# Nanobody mutants against Acinetobacter LprI

The nanobody covers a mostly helical surface of a lysozyme inhibitor LprI N-terminal domain-containing protein from Acinetobacter. Acidic side chains lie among aromatic and aliphatic ones along the helices, and a loop adds a glutamate and a glutamine.

Target sequence: MLFLSISHAGNINNFRENYVNLSDAYFKSLDDQIQFEYGLKGKEKSNLEQLEAKQKECLVEKSKMNLHQLIIDRYSAYQRYMQDTDEIIQTKNEFKLNQNTAQEHYLALKNELKKTQFSC

Starting binder: QVQLVESGGGVVQPGRSLRLSCAASGFTISYYYMGWYRQAPGKQRELVASISSGDGSTNYADSVKGRFTISRDNSKNTMYLQMNSLKPEDTAVYYCAKRLYDLFRGYEYYWGQGTQVTVSS

A model of the two together, with the target as the first chain:
């Protein structure tokens, strides 16, 4: 009996659970950012509100990076999951390129915030 | 094709309840992070409540916590919003949304047509 490679034949149910959890975390962080900005509509931000806005942005980037890393690490499982749900499959290289951009943005925000009450 | 149909809106007095329904077709509702949003005249659309695709964990805007409950019935492919203790501030068009992550836009929303909720004395 021959097994597929671990990376190719990985547990699809485990991937689905992880993907769902990370995408939910991303959307929660995005909704938090949108609600924060909506609450400030038409008003200039105070210094503390500017830092809080950056923290919301940082958490969005962090959750995005976590989701991208799962997809990159488990790309064959991602492809199968997208096929099973009839969704568009985006390439591993596209995820890698976007991950580099997200990581640079995240690290810049994290460094800016690390000695404040709004660390991420 | 993806379709979301909201229903259950109406005109009610403050303190009363309504239950909104979102019937989905063209996809399986439990596979997606789903949400209820609302838009009052002249205002930006805002998140009201969301339900996770996995374990069904819920999240609520501060303005509705303790009054509104999001739920779903996977056998009917339908999401619900139970709205109790309604206030005039809850007056808005309510939309359900399917949310999908996309590299280039960050996310995509698929919206229904909306259902009007009016709370007035």
């Amino acid at each position: 009996m021959l097994f597929l490679s671990i990376s190719h034949a990985g547990n699809i149910n485990n991937f689905r659970e992880n993907y769902v959890n990370l995408s939910d975390a991303y959307f929660k962080s995005l909704d938090d950012q949108i609600q924060f900005e909506y609450g400030l509509k038409g008003k200039e931000k105070s210094n503390l509100e500017q830092l809080e806005a950056k923290q919301k942005e940082c958490l969005v980037e962090k959750s995005k990076m976590n989701l991208h890393q799962l997809i990159i690490d488990r790309y064959s499982a991602y492809q199968r999951y997208m096929q099973d749900t009839d969704e568009i499959i985006q390439t591993k290289n596209e995820f890698k390129l976007n991950q580099n951009t997200a990581q640079e943005h995240y690290l810049a925000l994290k460094n800016e915030l690390k000695k404040t009450q709004f660390s991420c | 094709q993806v379709q979301l149909v909201e229903s259950g809106g109406g005109v009610v007095q403050p303190g009363r309840s309504l239950r909104l329904s979102c019937a989905a077709s063209g996809f399986t509702i439990s596979y997606y992070y789903m949400g209820w949003y609302r838009q009052a005249p002249g205002k930006q659309r805002e998140l009201v409540a969301s339900i996770s695709s996995g374990d069904g964990s819920t999240n609520y805007a501060d303005s509705v916590k303790g009054r509104f409950t999001i739920s779903r019935d996977n056998s009917k492919n339908t999401m619900y919003l139970q709205m109790n203790s309604l206030k005039p501030e809850d007056t808005a068009v309510y939309y359900c949304a399917k949310r999908l992550y996309d590299l280039f836009r960050g996310y995509e929303y698929y919206w229904g047509q909306g259902t009007q909720v009016t709370v007035s004395s």

Residues are numbered sequentially along each chain, not by an antibody scheme. All structures and binding effects are computed rather than measured, and may be mistaken. Each mutant is made from, and compared with, the parent, meaning the best design up to that point.

## CDR3 at the target loop and neighbouring helices

The Lys98→Asn mutant is predicted to bind the target less readily. In the parent, binder Lys98 in CDR3 forms a salt bridge with Glu87 in the target loop. The shorter, neutral asparagine keeps no stable contact, so losing the charge pair is the likely cost. Binder Tyr31 also leaves target Arg16, and binder Asp102 loses its hydrogen bond to target Gln90.

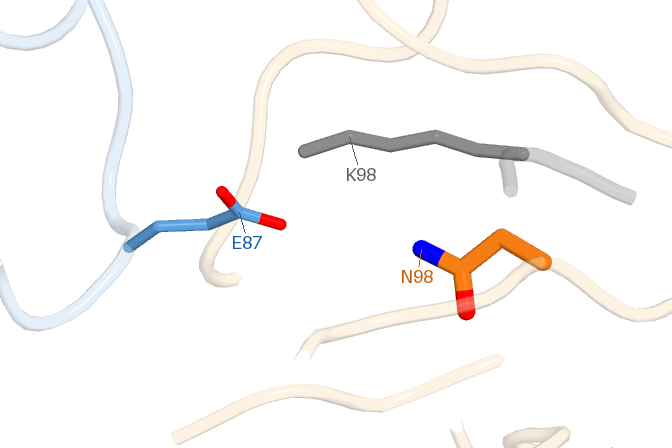
Lys98→Asn beside target Glu87, with the old side chain in gray, the new one in orange and the target's residues in blue. In every panel, a dashed line is a polar contact in that particular model; the text follows the consensus of the predictions, so the two can differ.

For Tyr101→Ser, the computed call is worse. Binder Tyr101 lies against target Tyr26, Lys64, Leu67 and His68, and hydrogen-bonds to that histidine. The mutant cannot be placed reliably on the target, so its contacts are unknown. Serine keeps a hydroxyl but probably lacks the reach and surface to stand in for the ring.

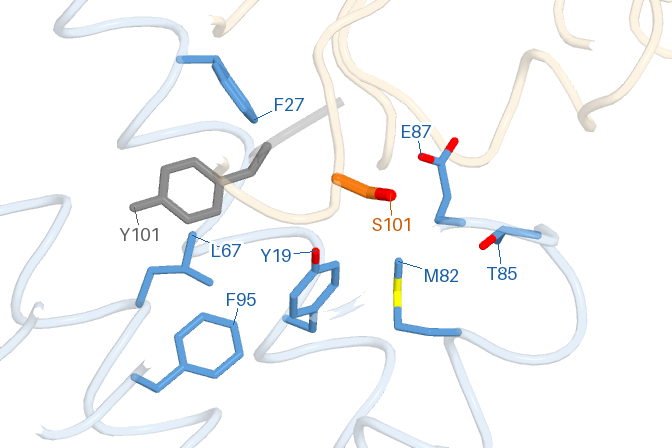
Tyr101→Ser, shown with target residues including Tyr19, Phe27, Leu67 and Phe95.

With Tyr101→Arg, the predicted affinity of the binder for the target falls. Again no dependable pose emerges. Arginine has the length that serine lacks, which suggests that this partly nonpolar site prefers a flat aromatic ring to a flexible, charged chain. The parent keeps Tyr101.

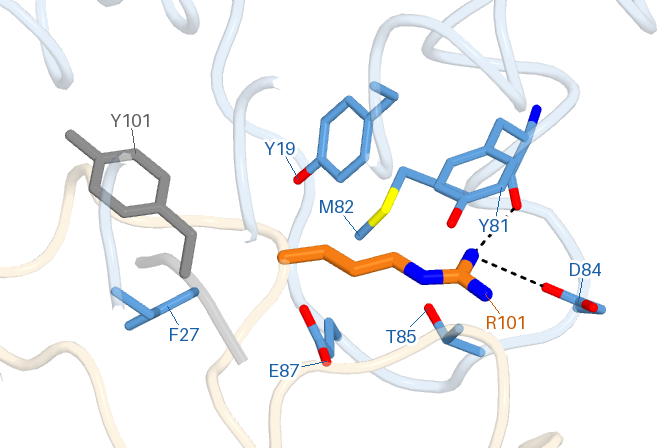
Tyr101→Arg, shown with target residues including Tyr19, Phe27, Tyr81 and Glu87.

## CDR2 and CDR1 around target Asp24

Carrying Ser52→Asp, the binder is expected to bind far less readily. Binder Ser52 in CDR2 rests against target Asp24. The mutant's binding geometry is uncertain, but in the parent's arrangement it would bring one carboxylate up against another, making charge repulsion a plausible cause.

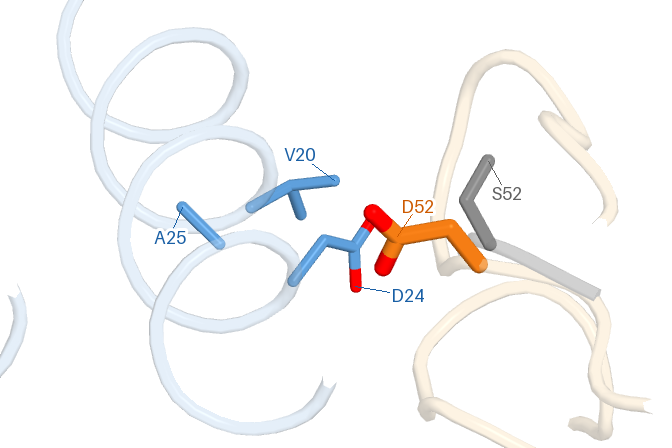
Ser52→Asp laid onto the parent's pose, with target Val20, Asp24 and Ala25.

The prediction for Ser53→Gly is better, and this mutant becomes the parent. Binder Ser53 touches target Val20 and hydrogen-bonds to target Asp24 through both side chain and backbone. Glycine retains only the backbone bond, while binder Tyr31 gains a hydrogen bond to target Arg16. Removing the side chain may let CDR2 settle more comfortably against the helix, since glycine allows backbone angles that strain other residues.

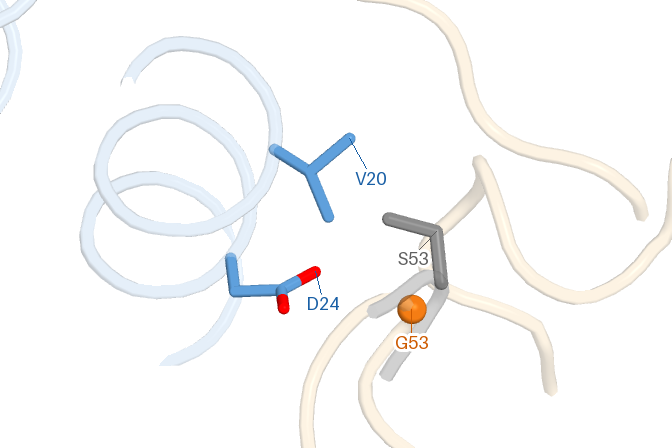
Ser53→Gly next to target Val20 and Asp24.

With Tyr33→Arg, modelled affinity drops. In the parent, Tyr33 of CDR1 lies across target Asp24, Phe27 and Lys28 and hydrogen-bonds to target Asp31. Arginine stays on Asp24 and Phe27 and adds a salt bridge to Asp24, but gives up Lys28 and Asp31.

The neighbours shift too. At target Asp24, binder Ser52 trades packing for a hydrogen bond and binder Gly54 loses its backbone bond. Binder Tyr31 gains contact with target Thr85 but loses its hydrogen bond to target Arg16. The new charge pair apparently does not repay the lost ring and the rearrangement.

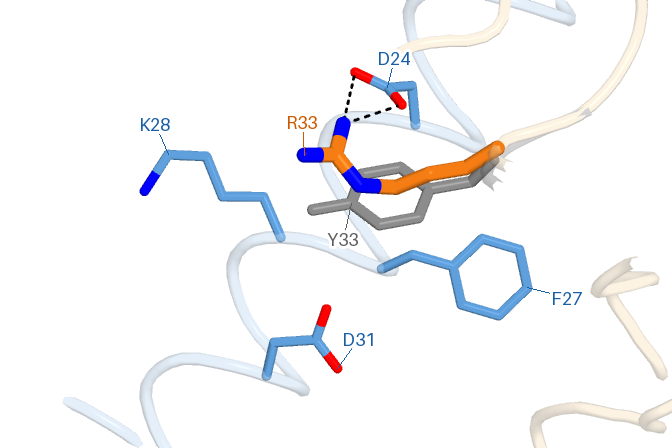
Tyr33→Arg among target Asp24, Phe27, Lys28 and Asp31.

## CDR3 along target Tyr26, Phe27 and Leu30

The Tyr107→Ala mutant is predicted to bind more readily, and the mutation is carried forward with Ser53→Gly. Binder Tyr107 leans on target Phe27 and Leu30, whereas alanine reaches only Phe27. The hydrogen bond from binder Tyr33 to target Asp31 also disappears. These losses do not explain the gain, although the bulky ring may be awkward to accommodate here.

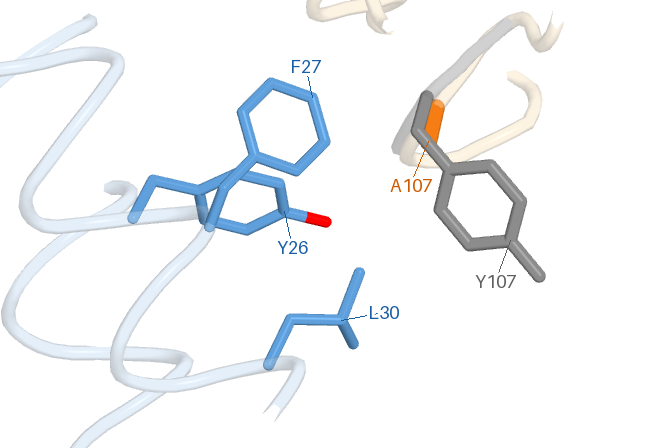
Tyr107→Ala beside target Tyr26, Phe27 and Leu30.

For Tyr109→Phe, the modelled verdict is worse. Binder Tyr109 only grazes target Leu30, and phenylalanine makes no lasting contact, while binder Tyr33 regains its bond to target Asp31. The contacts offer little explanation. The missing hydroxyl might matter to the shape or solvation of the binder's own loop.

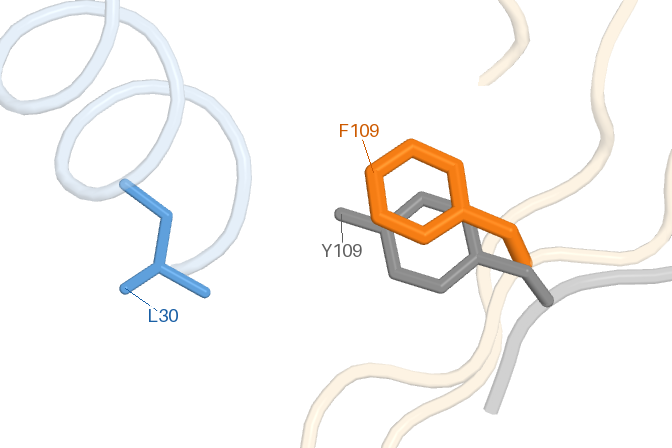
Tyr109→Phe near target Leu30.

With Gly106→Glu, predicted affinity stays about where it was, and the parent is retained. The backbone of binder Gly106 hydrogen-bonds to target Tyr26, while glutamate finds no consistent partner. Binder Ala107 comes off target Phe27, and binder Tyr33 recovers its bond to target Asp31. Either these changes offset one another or this stretch of CDR3 contributes little.

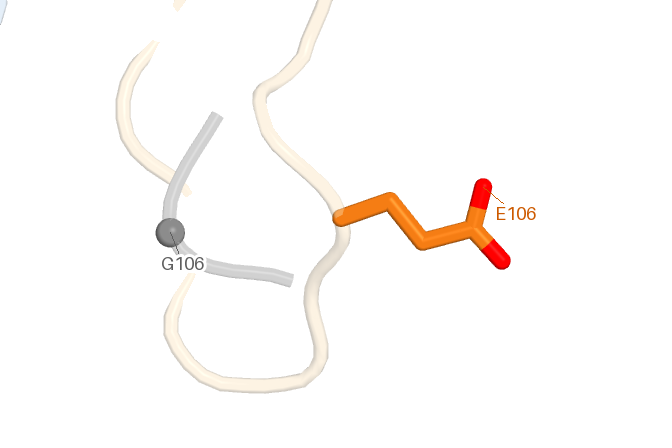
Gly106→Glu with the parent laid onto the mutant's pose, and no target residue close enough to draw.

## CDR1 at the target loop

Given Tyr32→Arg, the binder is expected to engage the target less readily. Binder Tyr32 both lies against target Glu87 and hydrogen-bonds to it. Arginine forms a salt bridge there, hydrogen-bonds to target Tyr81 and touches target Thr85. Binder Tyr33 and framework Tyr37 also gain contacts with target Asp31, but binder Leu100 loses its hold on Glu87. The added polar contacts seem not to replace the packing around that glutamate, perhaps because charged groups are costly to draw out of water.

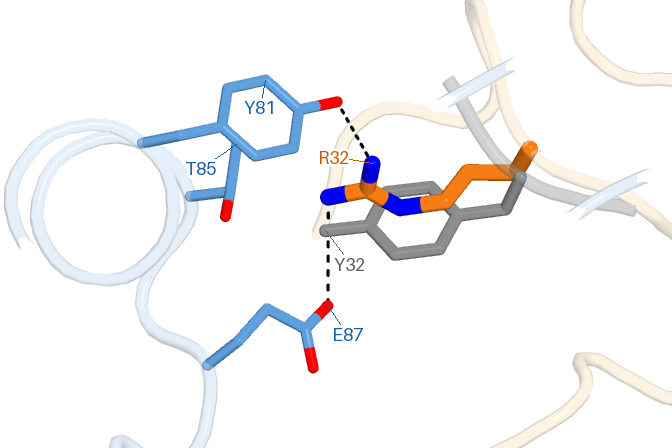
Tyr32→Arg with target Tyr81, Thr85 and Glu87.

The computed call on Tyr32→Ser is worse. Serine makes no sustained contact with the target, and binder Leu100 again leaves target Glu87, although binder Tyr33 regains its bond to target Asp31. Taken together, the two replacements suggest that the Tyr32 ring helps to seat the target loop against both CDR1 and CDR3.

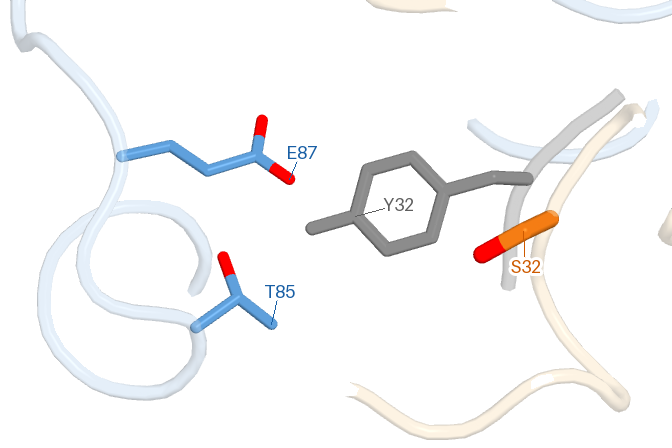
Tyr32→Ser with target Thr85 and Glu87.

## CDR3 near target His68 and Phe95

With Leu103→Val, predicted affinity rises, and this mutant becomes the parent. Binder Leu103 sits against target His68, Glu94, Phe95 and Asn98, with a backbone hydrogen bond to target Gln90. Valine preserves all of these and also packs against Gln90. Binder Tyr101 now reaches target Phe95, and binder Tyr33 bonds to target Asp31 again. The shorter, beta-branched side chain may allow CDR3 a closer fit.

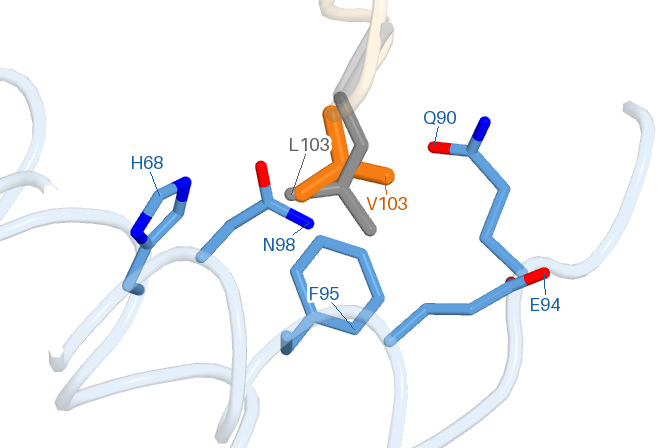
Leu103→Val among target His68, Gln90, Glu94, Phe95 and Asn98.

## CDR1 and CDR2 near target Val20

The Tyr31→Asn mutant is predicted to bind much as before, and it is not carried forward. Binder Tyr31 rests on target Arg16, whereas asparagine just brushes target Arg16, Val20 and Tyr81. The ring at this position appears to be dispensable.

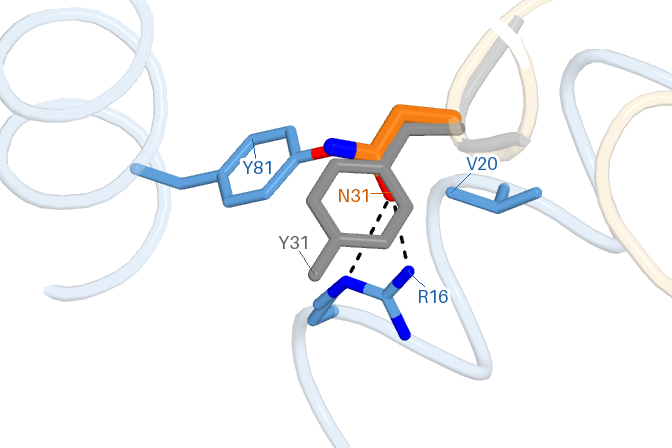
Tyr31→Asn near target Arg16, Val20 and Tyr81.

For Gly53→Lys, the prediction is far worse. Lysine touches target Val20 and hydrogen-bonds to target Ser23, but the backbone bond to target Asp24 is gone. Binder Tyr32 switches its hydrogen bond from target Glu87 to Asp86, which also pairs with binder Lys98. Binder Tyr31 and Tyr33 lose their packing on target Arg16 and Lys28, respectively. A long side chain here probably pushes the binder out of position, consistent with glycine outranking serine.

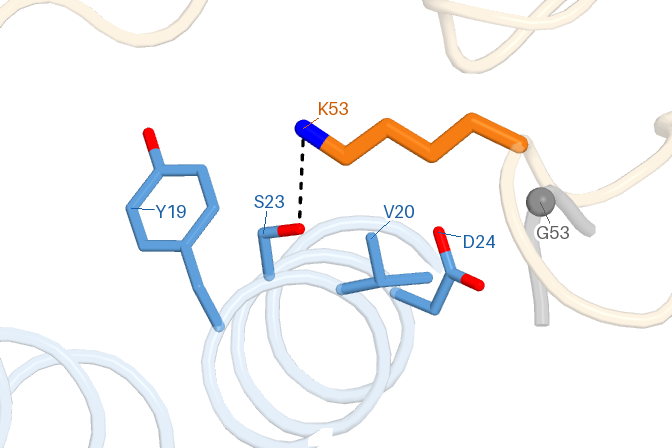
Gly53→Lys beside target Tyr19, Val20, Ser23 and Asp24.

## The middle of CDR3

With Leu100→Asn, computed affinity is essentially unchanged, so leucine stays. Binder Leu100 lies against target Glu87, while asparagine only skims target Phe27 and Glu87. Binder Tyr101 also loses touch with target Lys64. This tolerance suggests that losing the Leu100 contact is not enough to explain the poorer Tyr32 mutants.

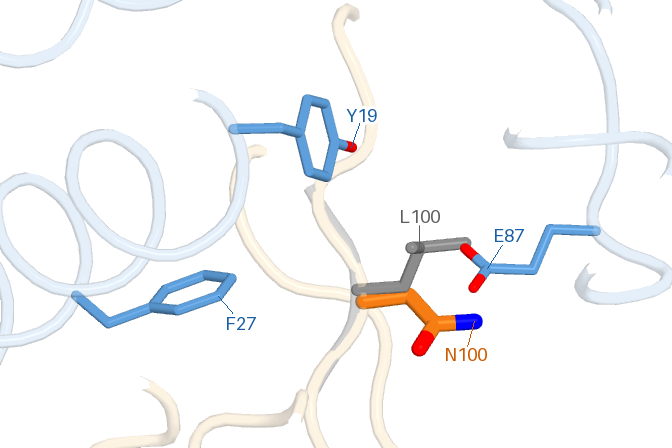
Leu100→Asn with target Tyr19, Phe27 and Glu87.

Carrying Val103→Thr, the binder is expected to bind about as readily as the parent, which keeps valine. Threonine has a similar shape, with a hydroxyl in place of a methyl. It retains the packing on target Phe95 and the backbone bond to target Gln90, and exchanges the remaining packing for hydrogen bonds to target His68 and Asn98. Binder Phe104 gains contact with target Asn98, while binder Tyr101 leaves target Lys64 and Phe95. The polar gains seem to balance the packing losses.

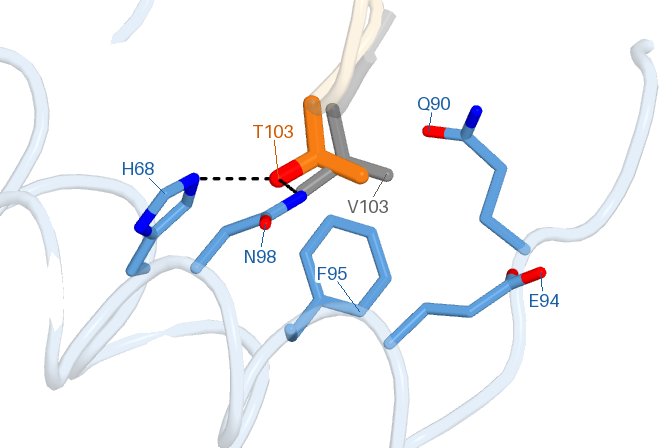
Val103→Thr among target His68, Gln90, Glu94, Phe95 and Asn98.

## The whole interface

The best design in the series is Ser53→Gly + Leu103→Val + Tyr107→Ala. It is predicted to bind far better than the starting binder, and its interface is modelled with confidence.

Final binder: QVQLVESGGGVVQPGRSLRLSCAASGFTISYYYMGWYRQAPGKQRELVASISGGDGSTNYADSVKGRFTISRDNSKNTMYLQMNSLKPEDTAVYYCAKRLYDVFRGAEYYWGQGTQVTVSS

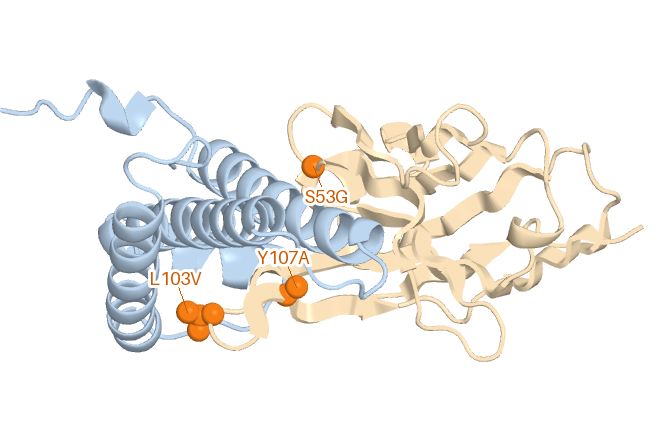
The final complex, with the target in pale blue, the binder in pale orange and the side chains that differ from the start as orange spheres.

The predictions favor a binder that keeps Tyr101 against target His68 and its neighbours, Tyr33 across the helix from target Asp24 to Asp31, and Tyr32 together with a positive Lys98 at target Glu87. They also prefer tyrosine to phenylalanine at binder position 109, for unclear reasons. Binder Arg99 forms a salt bridge with target Asp31 in both the starting and final models, but no mutant tests it.

Around these residues, the predictions favor compact side chains on the binder: glycine at 53, where the backbone meets target Asp24, alanine at 107 against target Phe27, and valine or the similarly shaped threonine at 103. Binder positions 31, 100 and 106 each tolerate the one polar replacement tried.

The changes most disfavored are in CDR2, namely an aspartate at 52 beside target Asp24 and a long lysine at 53. Swapping binder Tyr32, Tyr33 or Tyr101 for arginine is also best avoided. Despite the acidic groups on this surface, a well-seated ring is predicted to serve better at those positions, even where arginine makes a new salt bridge.